# A minibinder for shikimate kinase

An arginine stands out on this face of shikimate kinase from Eubacteriales, a long, positively charged side chain among mostly small or uncharged neighbours. The binder modelled against it has 66 residues. All structures here are computed, as is every judgement of whether binding rises, falls or holds; none is measured.

Target sequence: MNNIILIGMMGSGKTTIGPILASRLGYRFIDMDALIESMQGMTIQRIFDMYGEAHFRKLEMDLTSRLSSVNSAVISTGGGIVTNAQNTLELRTLGKVIYLKASIEQLEANLGGNFDNRPMLQKHSLHAILNVRQGLYEAAANVVVEIDGKTSDALAEEIIDAISM

Starting binder: SRRRRAFEEQAREYLRSIQRLVDRARRRGGGIPGMSEDAFQNLLFNVALLKQLIRDYESGRYIPPQ

Predicted starting complex, target first:
């Protein structure tokens, strides 16, 4: 499978870098969170509010398994996708997993204090979430790309170079 | 490529990767720099879940998506 899977915290630039990378590769861009929202007819925030986190994680898992036939795509994942080892393993069988790693300072700058449609940030600090997830991102990744201080174009080139090795 | 062969290869690689992080944490006195005890315990929990998934696959209780 030749897909490229983007993982990382909210604010790491998956939905900014992803389309640029897809365009350069001639690939489709798939945003898993957007696809869940489309299929449910409501926002991620609303899904959490009405049905809870466990329900959203089930929707994530169902979508992950439905991607099994997808090729030539850049796939942006939700920030919590790695908290389920089954999803991580299935994504690694679909393609190369790229961790977009950012400092807390860079994540805060990118988010600009806007936690709309980010229900995990309604209950937990960015630092607390990253502290729990950092090891899981590192273990899941085939490639780690540090994003701090780099443009989206430079990051797309770095990713292309890394996956061509 | 064959999905089943890819799944088995990735299961091995992912388990090895996550185990290496656990081993590094143990060598440094039970923590990776910047990793809390809660984060370390969550890593161990995910190792256990992954091992159980692999056992379920080997017994036929889990079938990877086609």

That arginine is the target's Arg92, met by Gln10, Glu13 and Tyr14 from the binder's first helix. The binder's second helix reaches target Gln86 and Leu136. Each variant is made from the current lead, the best design so far, which at first is the starting binder.

## R3Y/L43Y

Problem: Would the R3Y/L43Y variant bind the target better or worse than the current lead?

Solution: Worse, by prediction. Binder Arg3, in the first helix, hydrogen-bonds to the backbone of target Ser68, while Leu43, in the second, only grazes target Gly135 and Leu136. With two tyrosines, no reliable bound arrangement emerges. A lost hydrogen bond or crowding at position 43 could be responsible.

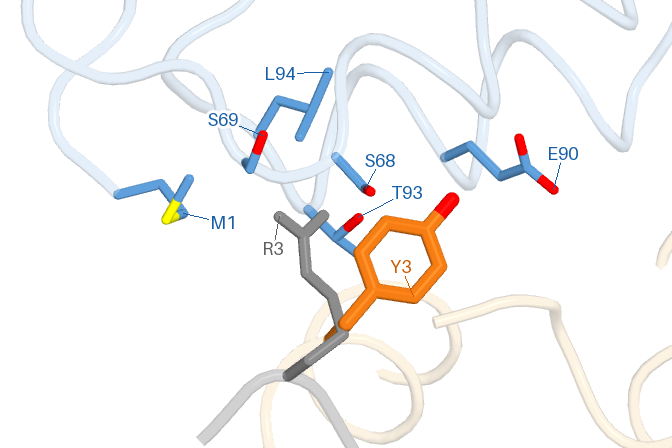
R3Y laid onto the earlier pose near target Ser68, Glu90 and Thr93, with the old side chain gray, the new one orange and target residues blue. Only one of the repeated predictions is pictured each time, with dashes for its possible hydrogen bonds; the text goes by what most predictions agree on, which may be fewer bonds.

## N46W

Problem: Sort N46W into one of three bins: stronger binder, weaker binder, or no change.

Solution: A weaker binder, as modelled. Asn46, in the binder's second helix, rests against target Leu136. The tryptophan variant cannot be placed with confidence, perhaps because its large ring system is a poor substitute for a compact polar amide.

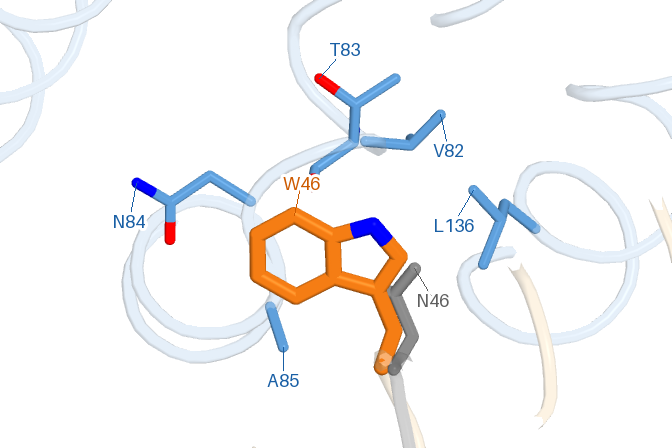
N46W laid onto the earlier pose, with target Thr83, Ala85 and Leu136.

## R3N/Y62L

Problem: How does R3N/Y62L look for binding?

Solution: Poor; predicted binding deteriorates. Besides Arg3's bond to the target, this variant alters binder Tyr62, a loop residue that lies against target Gln86 and hydrogen-bonds to Glu90. Asparagine has less reach than arginine, and leucine has no hydroxyl. The binder's placement becomes uncertain, and either replacement could be the cause.

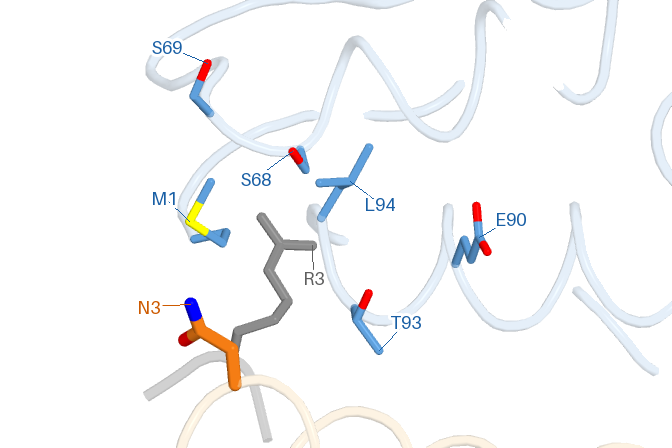
R3N laid onto the earlier pose, with target Ser68, Glu90 and Thr93.

## I18A/L21F

Problem: After I18A/L21F, how well does this binder bind?

Solution: Probably less well than before, according to the prediction. Ile18 and Leu21, in the binder's first helix, both cover target Ala139, and Leu21 also meets Gly135. The variant yields no dependable pose. Shrinking one side chain while enlarging the other may spoil the fit over these small target residues.

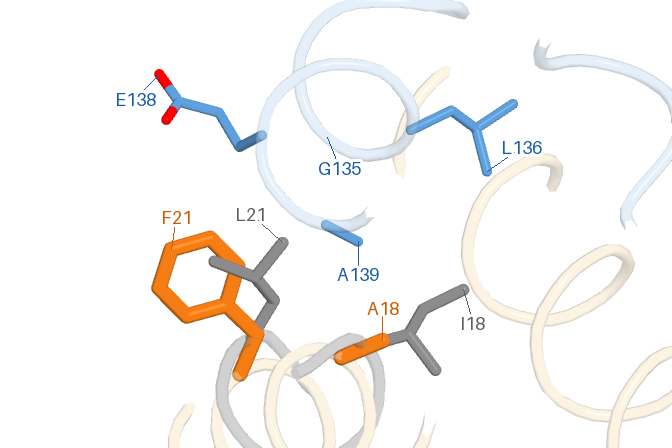
L21F and I18A laid onto the earlier pose, with target Gly135, Leu136 and Ala139.

## S1E

Problem: What is the net effect on binding when the current lead is altered to give S1E?

Solution: No net effect is predicted. Neither serine nor glutamate at the binder's N-terminus keeps in contact with the target, so the new charge seems to have no partner. The current lead remains the starting binder.

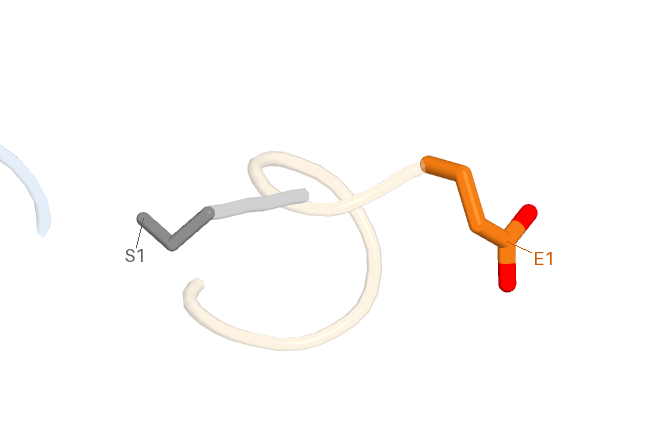
S1E with the old binder laid onto the new pose, and no target residue close enough to draw.

## Q10T/N46M

Problem: Suppose Q10T/N46M were introduced into the binder. What would happen to its binding?

Solution: It is expected to weaken. Binder Gln10 hydrogen-bonds to target Arg92 and leans on Thr93, and the shorter threonine may not reach as well. Methionine meanwhile removes the binder's amide beside target Leu136. No trustworthy complex results, and the two effects cannot be separated.

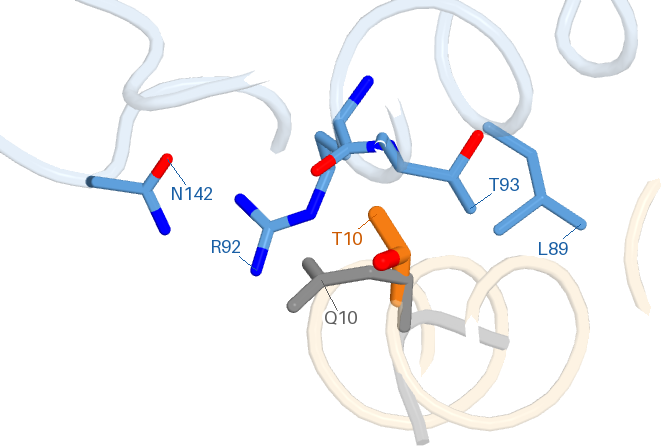
Q10T laid onto the earlier pose, with target Leu89, Arg92 and Thr93.

## N46L

Problem: Would the N46L variant bind better or worse than the current lead?

Solution: Worse, in the prediction. Leucine is close to asparagine in size and might seem a natural partner for target Leu136, yet the binder finds no convincing pose. This suggests that position 46 needs the amide's polarity as well as a suitable size.

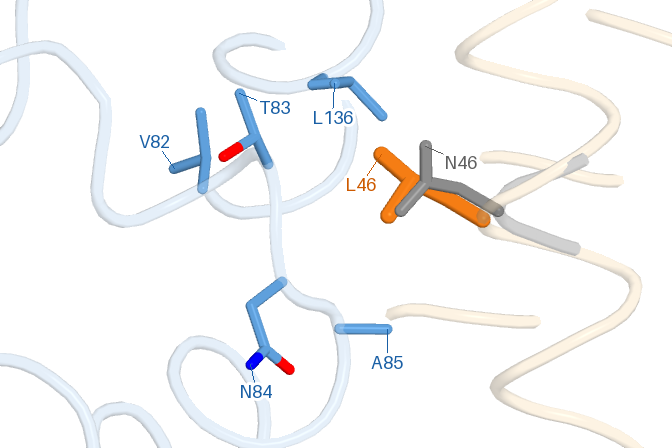
N46L laid onto the earlier pose, with target Thr83, Ala85 and Leu136.

## A39G

Problem: Does A39G belong with the stronger binders, the weaker binders, or the unchanged?

Solution: The stronger binders, by a large predicted margin. Position 39, in the binder's second helix, only brushes target Asn131 and Val132, before and after. Nearby, binder Ser36 gains a backbone-to-backbone hydrogen bond with target Asn131, while binder Phe7 and Gln10 lose their packing against target Thr93. Removing a methyl group may let the Ser36 loop settle closer. This variant becomes the current lead.

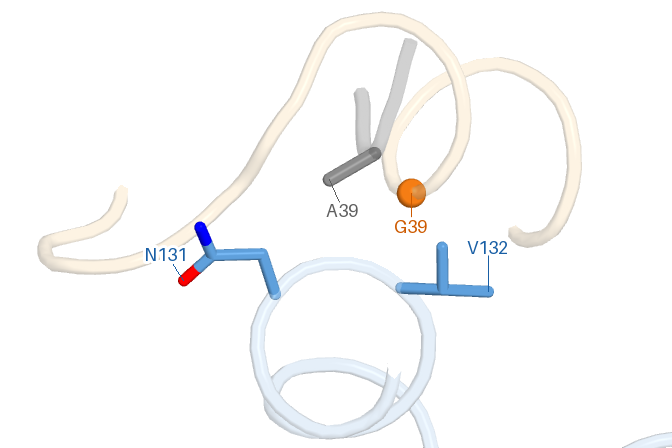
A39G beside target Asn131 and Val132.

## N46S

Problem: How does N46S look for binding?

Solution: Unfavourable; modelled binding declines. In the current lead, binder Asn46 hydrogen-bonds to the backbone of target Thr83 and Ala85 and nestles against Ala85 and Leu136. Serine makes neither bond and hardly reaches Ala85 or Leu136. Polarity alone appears insufficient without asparagine's length and geometry.

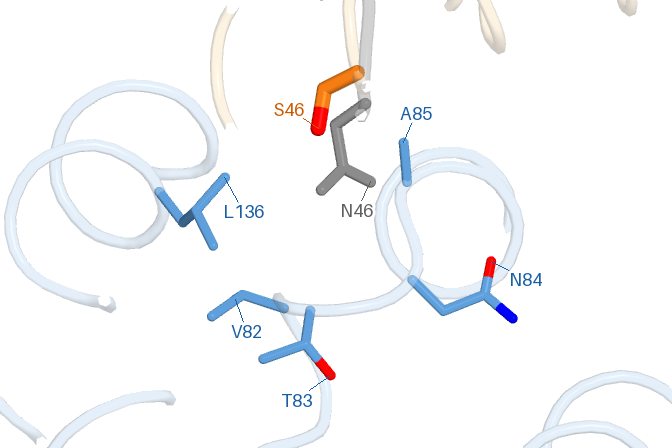
N46S with target Thr83, Ala85 and Leu136.

## D38E/Q66W

Problem: After D38E/Q66W, how well does the binder bind?

Solution: The prediction is better than before. In the binder's second helix, Asp38 scarcely meets target Val132, whereas glutamate, one carbon longer, packs against it. At the C-terminus, Gln66 skims target Ser68 and Ser69, whereas tryptophan lays its broad surface on Thr93. Binder Pro65 also gains packing and a backbone hydrogen bond with target Ser68. Either replacement may contribute, and both are carried forward.

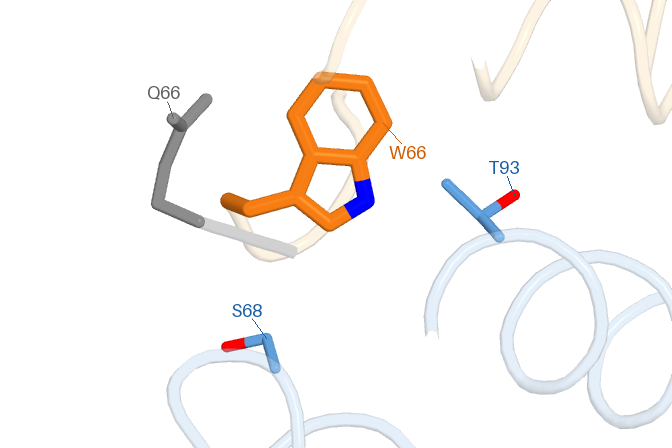
Q66W with target Ser68 and Thr93.

## A6F/N42L

Problem: What is the net effect on binding of adding A6F/N42L to the current lead?

Solution: A predicted net gain. Binder Ala6, in the first helix, and Asn42, in the second, make only glancing contacts. Now Phe6 rests on target Thr93, Leu42 fits against target Thr83 and Leu136, and binder Phe7 regains its contact with Thr93. Threonine's methyl group and leucine both suit nonpolar partners, so better burial is a plausible explanation. The pair joins the current lead, with the credit undivided.

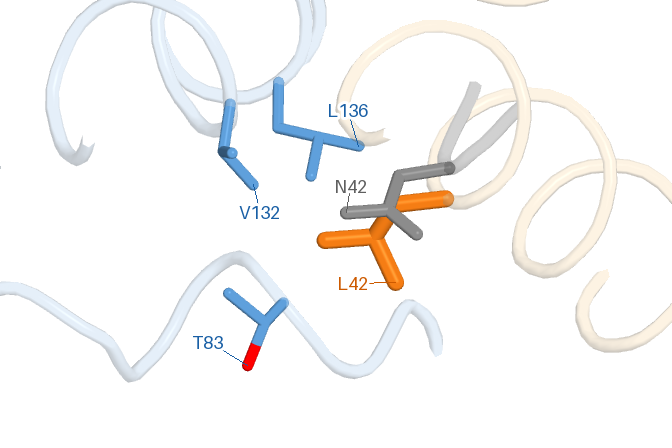
N42L with target Thr83, Val132 and Leu136.

## I18W/L42V

Problem: Suppose I18W/L42V were introduced. What would happen to binding?

Solution: It is predicted to weaken greatly. Binder Trp18 keeps isoleucine's contact with target Ala139 and adds Leu136. Val42 stays on Leu136 but trades target Thr83 for Val132. Binder Leu43 loses its packing on Leu136, and Asn46 its hydrogen bond to the target's Thr83 backbone. The bulkier ring, the shorter valine or both may unsettle the second helix.

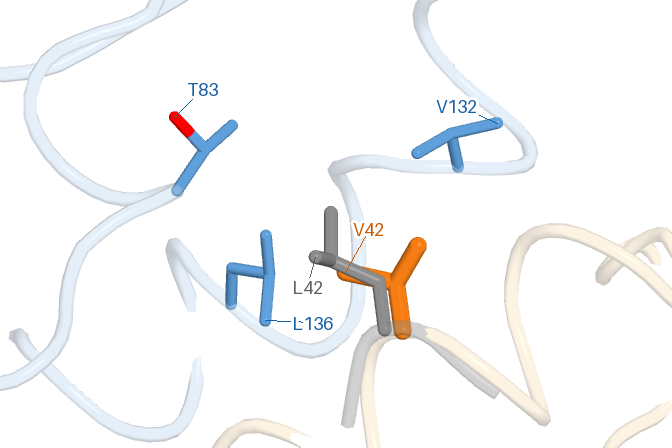
L42V with target Thr83, Val132 and Leu136.

## F7Q

Problem: Would the F7Q variant bind better or worse than the current lead?

Solution: Far worse, as computed. Binder Phe7 covers target Leu89 and Thr93, while glutamine keeps only Thr93. Binder Tyr14 also loses Leu89, Asn46 loses target Leu136, and Tyr62 loses its hydrogen bond to target Glu90. New contacts, from binder Leu50 to target Ala85 and binder Trp66 to target Met61, do not compensate. The nonpolar ring appears to steady much of the interface.

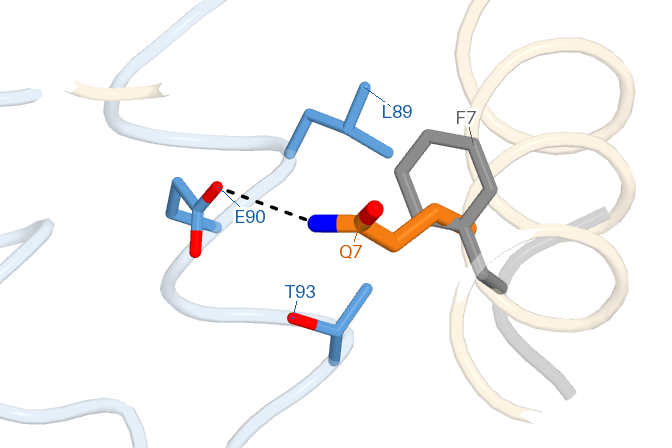
F7Q with target Leu89, Glu90 and Thr93.

## S17E/L49I

Problem: Which bin suits S17E/L49I: stronger binder, weaker binder, or no change?

Solution: Weaker binder, by prediction. Ser17, in the binder's first helix, hydrogen-bonds to the backbone of target Ala139. Glutamate still touches Ala139 but loses the bond, having no hydroxyl to donate one. Position 49, in the second helix, stays marginal near target Ala85 as either leucine or isoleucine. The lost bond is the likelier cause, though neither replacement is tested alone.

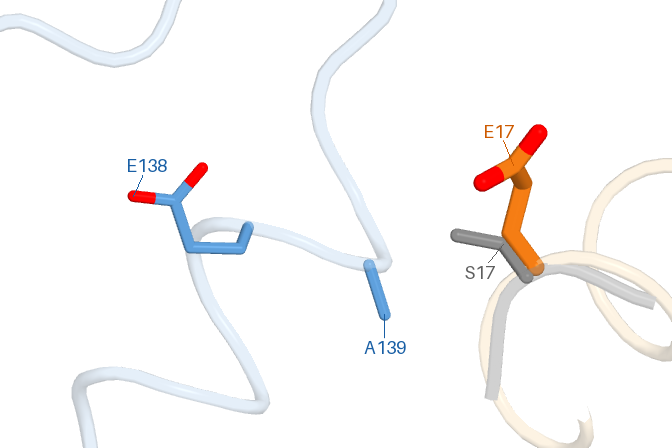
S17E with target Glu138 and Ala139.

## Q10L/N46V

Problem: How does Q10L/N46V look for binding?

Solution: Very poor; predicted binding drops sharply. Binder Gln10 hydrogen-bonds to target Arg92, and binder Asn46 to the backbone of target Thr83 and Ala85. Leucine and valine side chains cannot make such bonds. Neither keeps a steady target contact, and the binder adopts a different pose, plausibly because two polar anchors go at once.

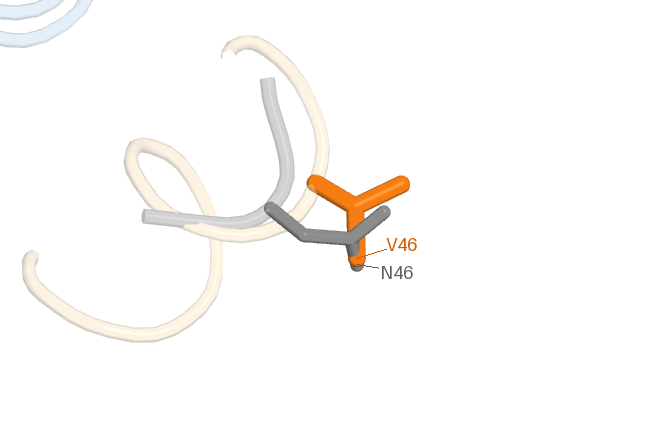
N46V with the old binder laid onto the new pose, and no target residue close enough to draw.

## E13R

Problem: After E13R, how well does this binder bind?

Solution: Much less well than before, in the model. Binder Glu13 forms a salt bridge with target Arg92. Arginine reverses the charge and ends up against target Ala139, with the binder in another pose. Loss of the attraction, perhaps with repulsion between the arginines, probably drives the move.

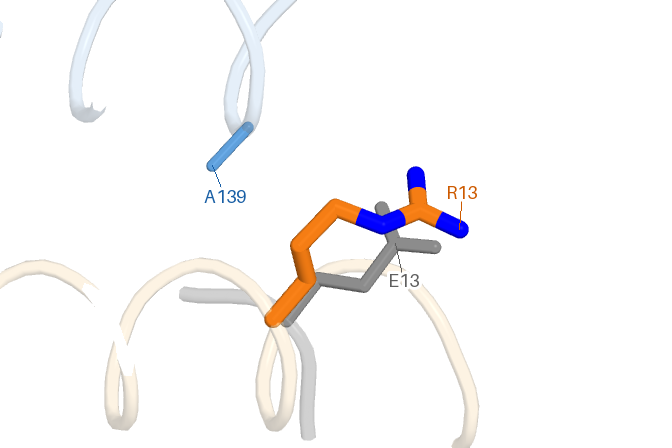
E13R with the old binder laid onto the new pose, beside target Ala139.

## The best design and what the target wants

The best design carries A6F/D38E/A39G/N42L/Q66W. It is predicted to bind far better than the starting binder, with a confidently modelled interface.

Final binder: SRRRRFFEEQAREYLRSIQRLVDRARRRGGGIPGMSEEGFQLLLFNVALLKQLIRDYESGRYIPPW

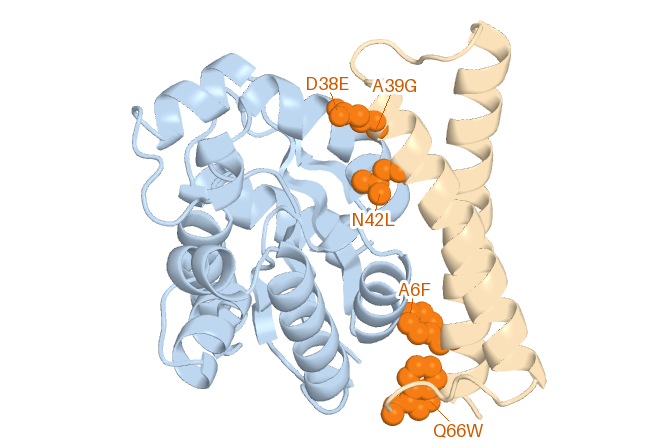
The final complex, with the target pale blue, the binder pale orange and side chains that differ from the start as orange spheres.

Along the binder's first helix, the predictions favour a negative charge at 13 for target Arg92 and an aromatic ring at 7 over target Leu89 and Thr93. Paired replacements suggest keeping Gln10 as a second partner for Arg92, Ser17 as a donor to the target's Ala139 backbone, and aliphatic side chains at 18 and 21. Binder Tyr14 spans target Ala85, Thr88, Leu89, Arg92, Ala139 and Ala140, but is never varied.

In the second helix, they favour glycine at 39 and asparagine at 46, where the amide bonds to the target's backbone. Around the edges, they favour fuller packing: binder Phe6 and Trp66 on target Thr93, Glu38 on target Val132, and Leu42 on target Thr83 and Leu136, although these gains all come in pairs.

The predictions argue against a positive charge at binder position 13, against trading the ring at 7 for a polar amide, and against replacing Asn46, since every variant that does so fares worse. Added nonpolar surface seems to help where contact is slight, but not where it displaces a hydrogen bond.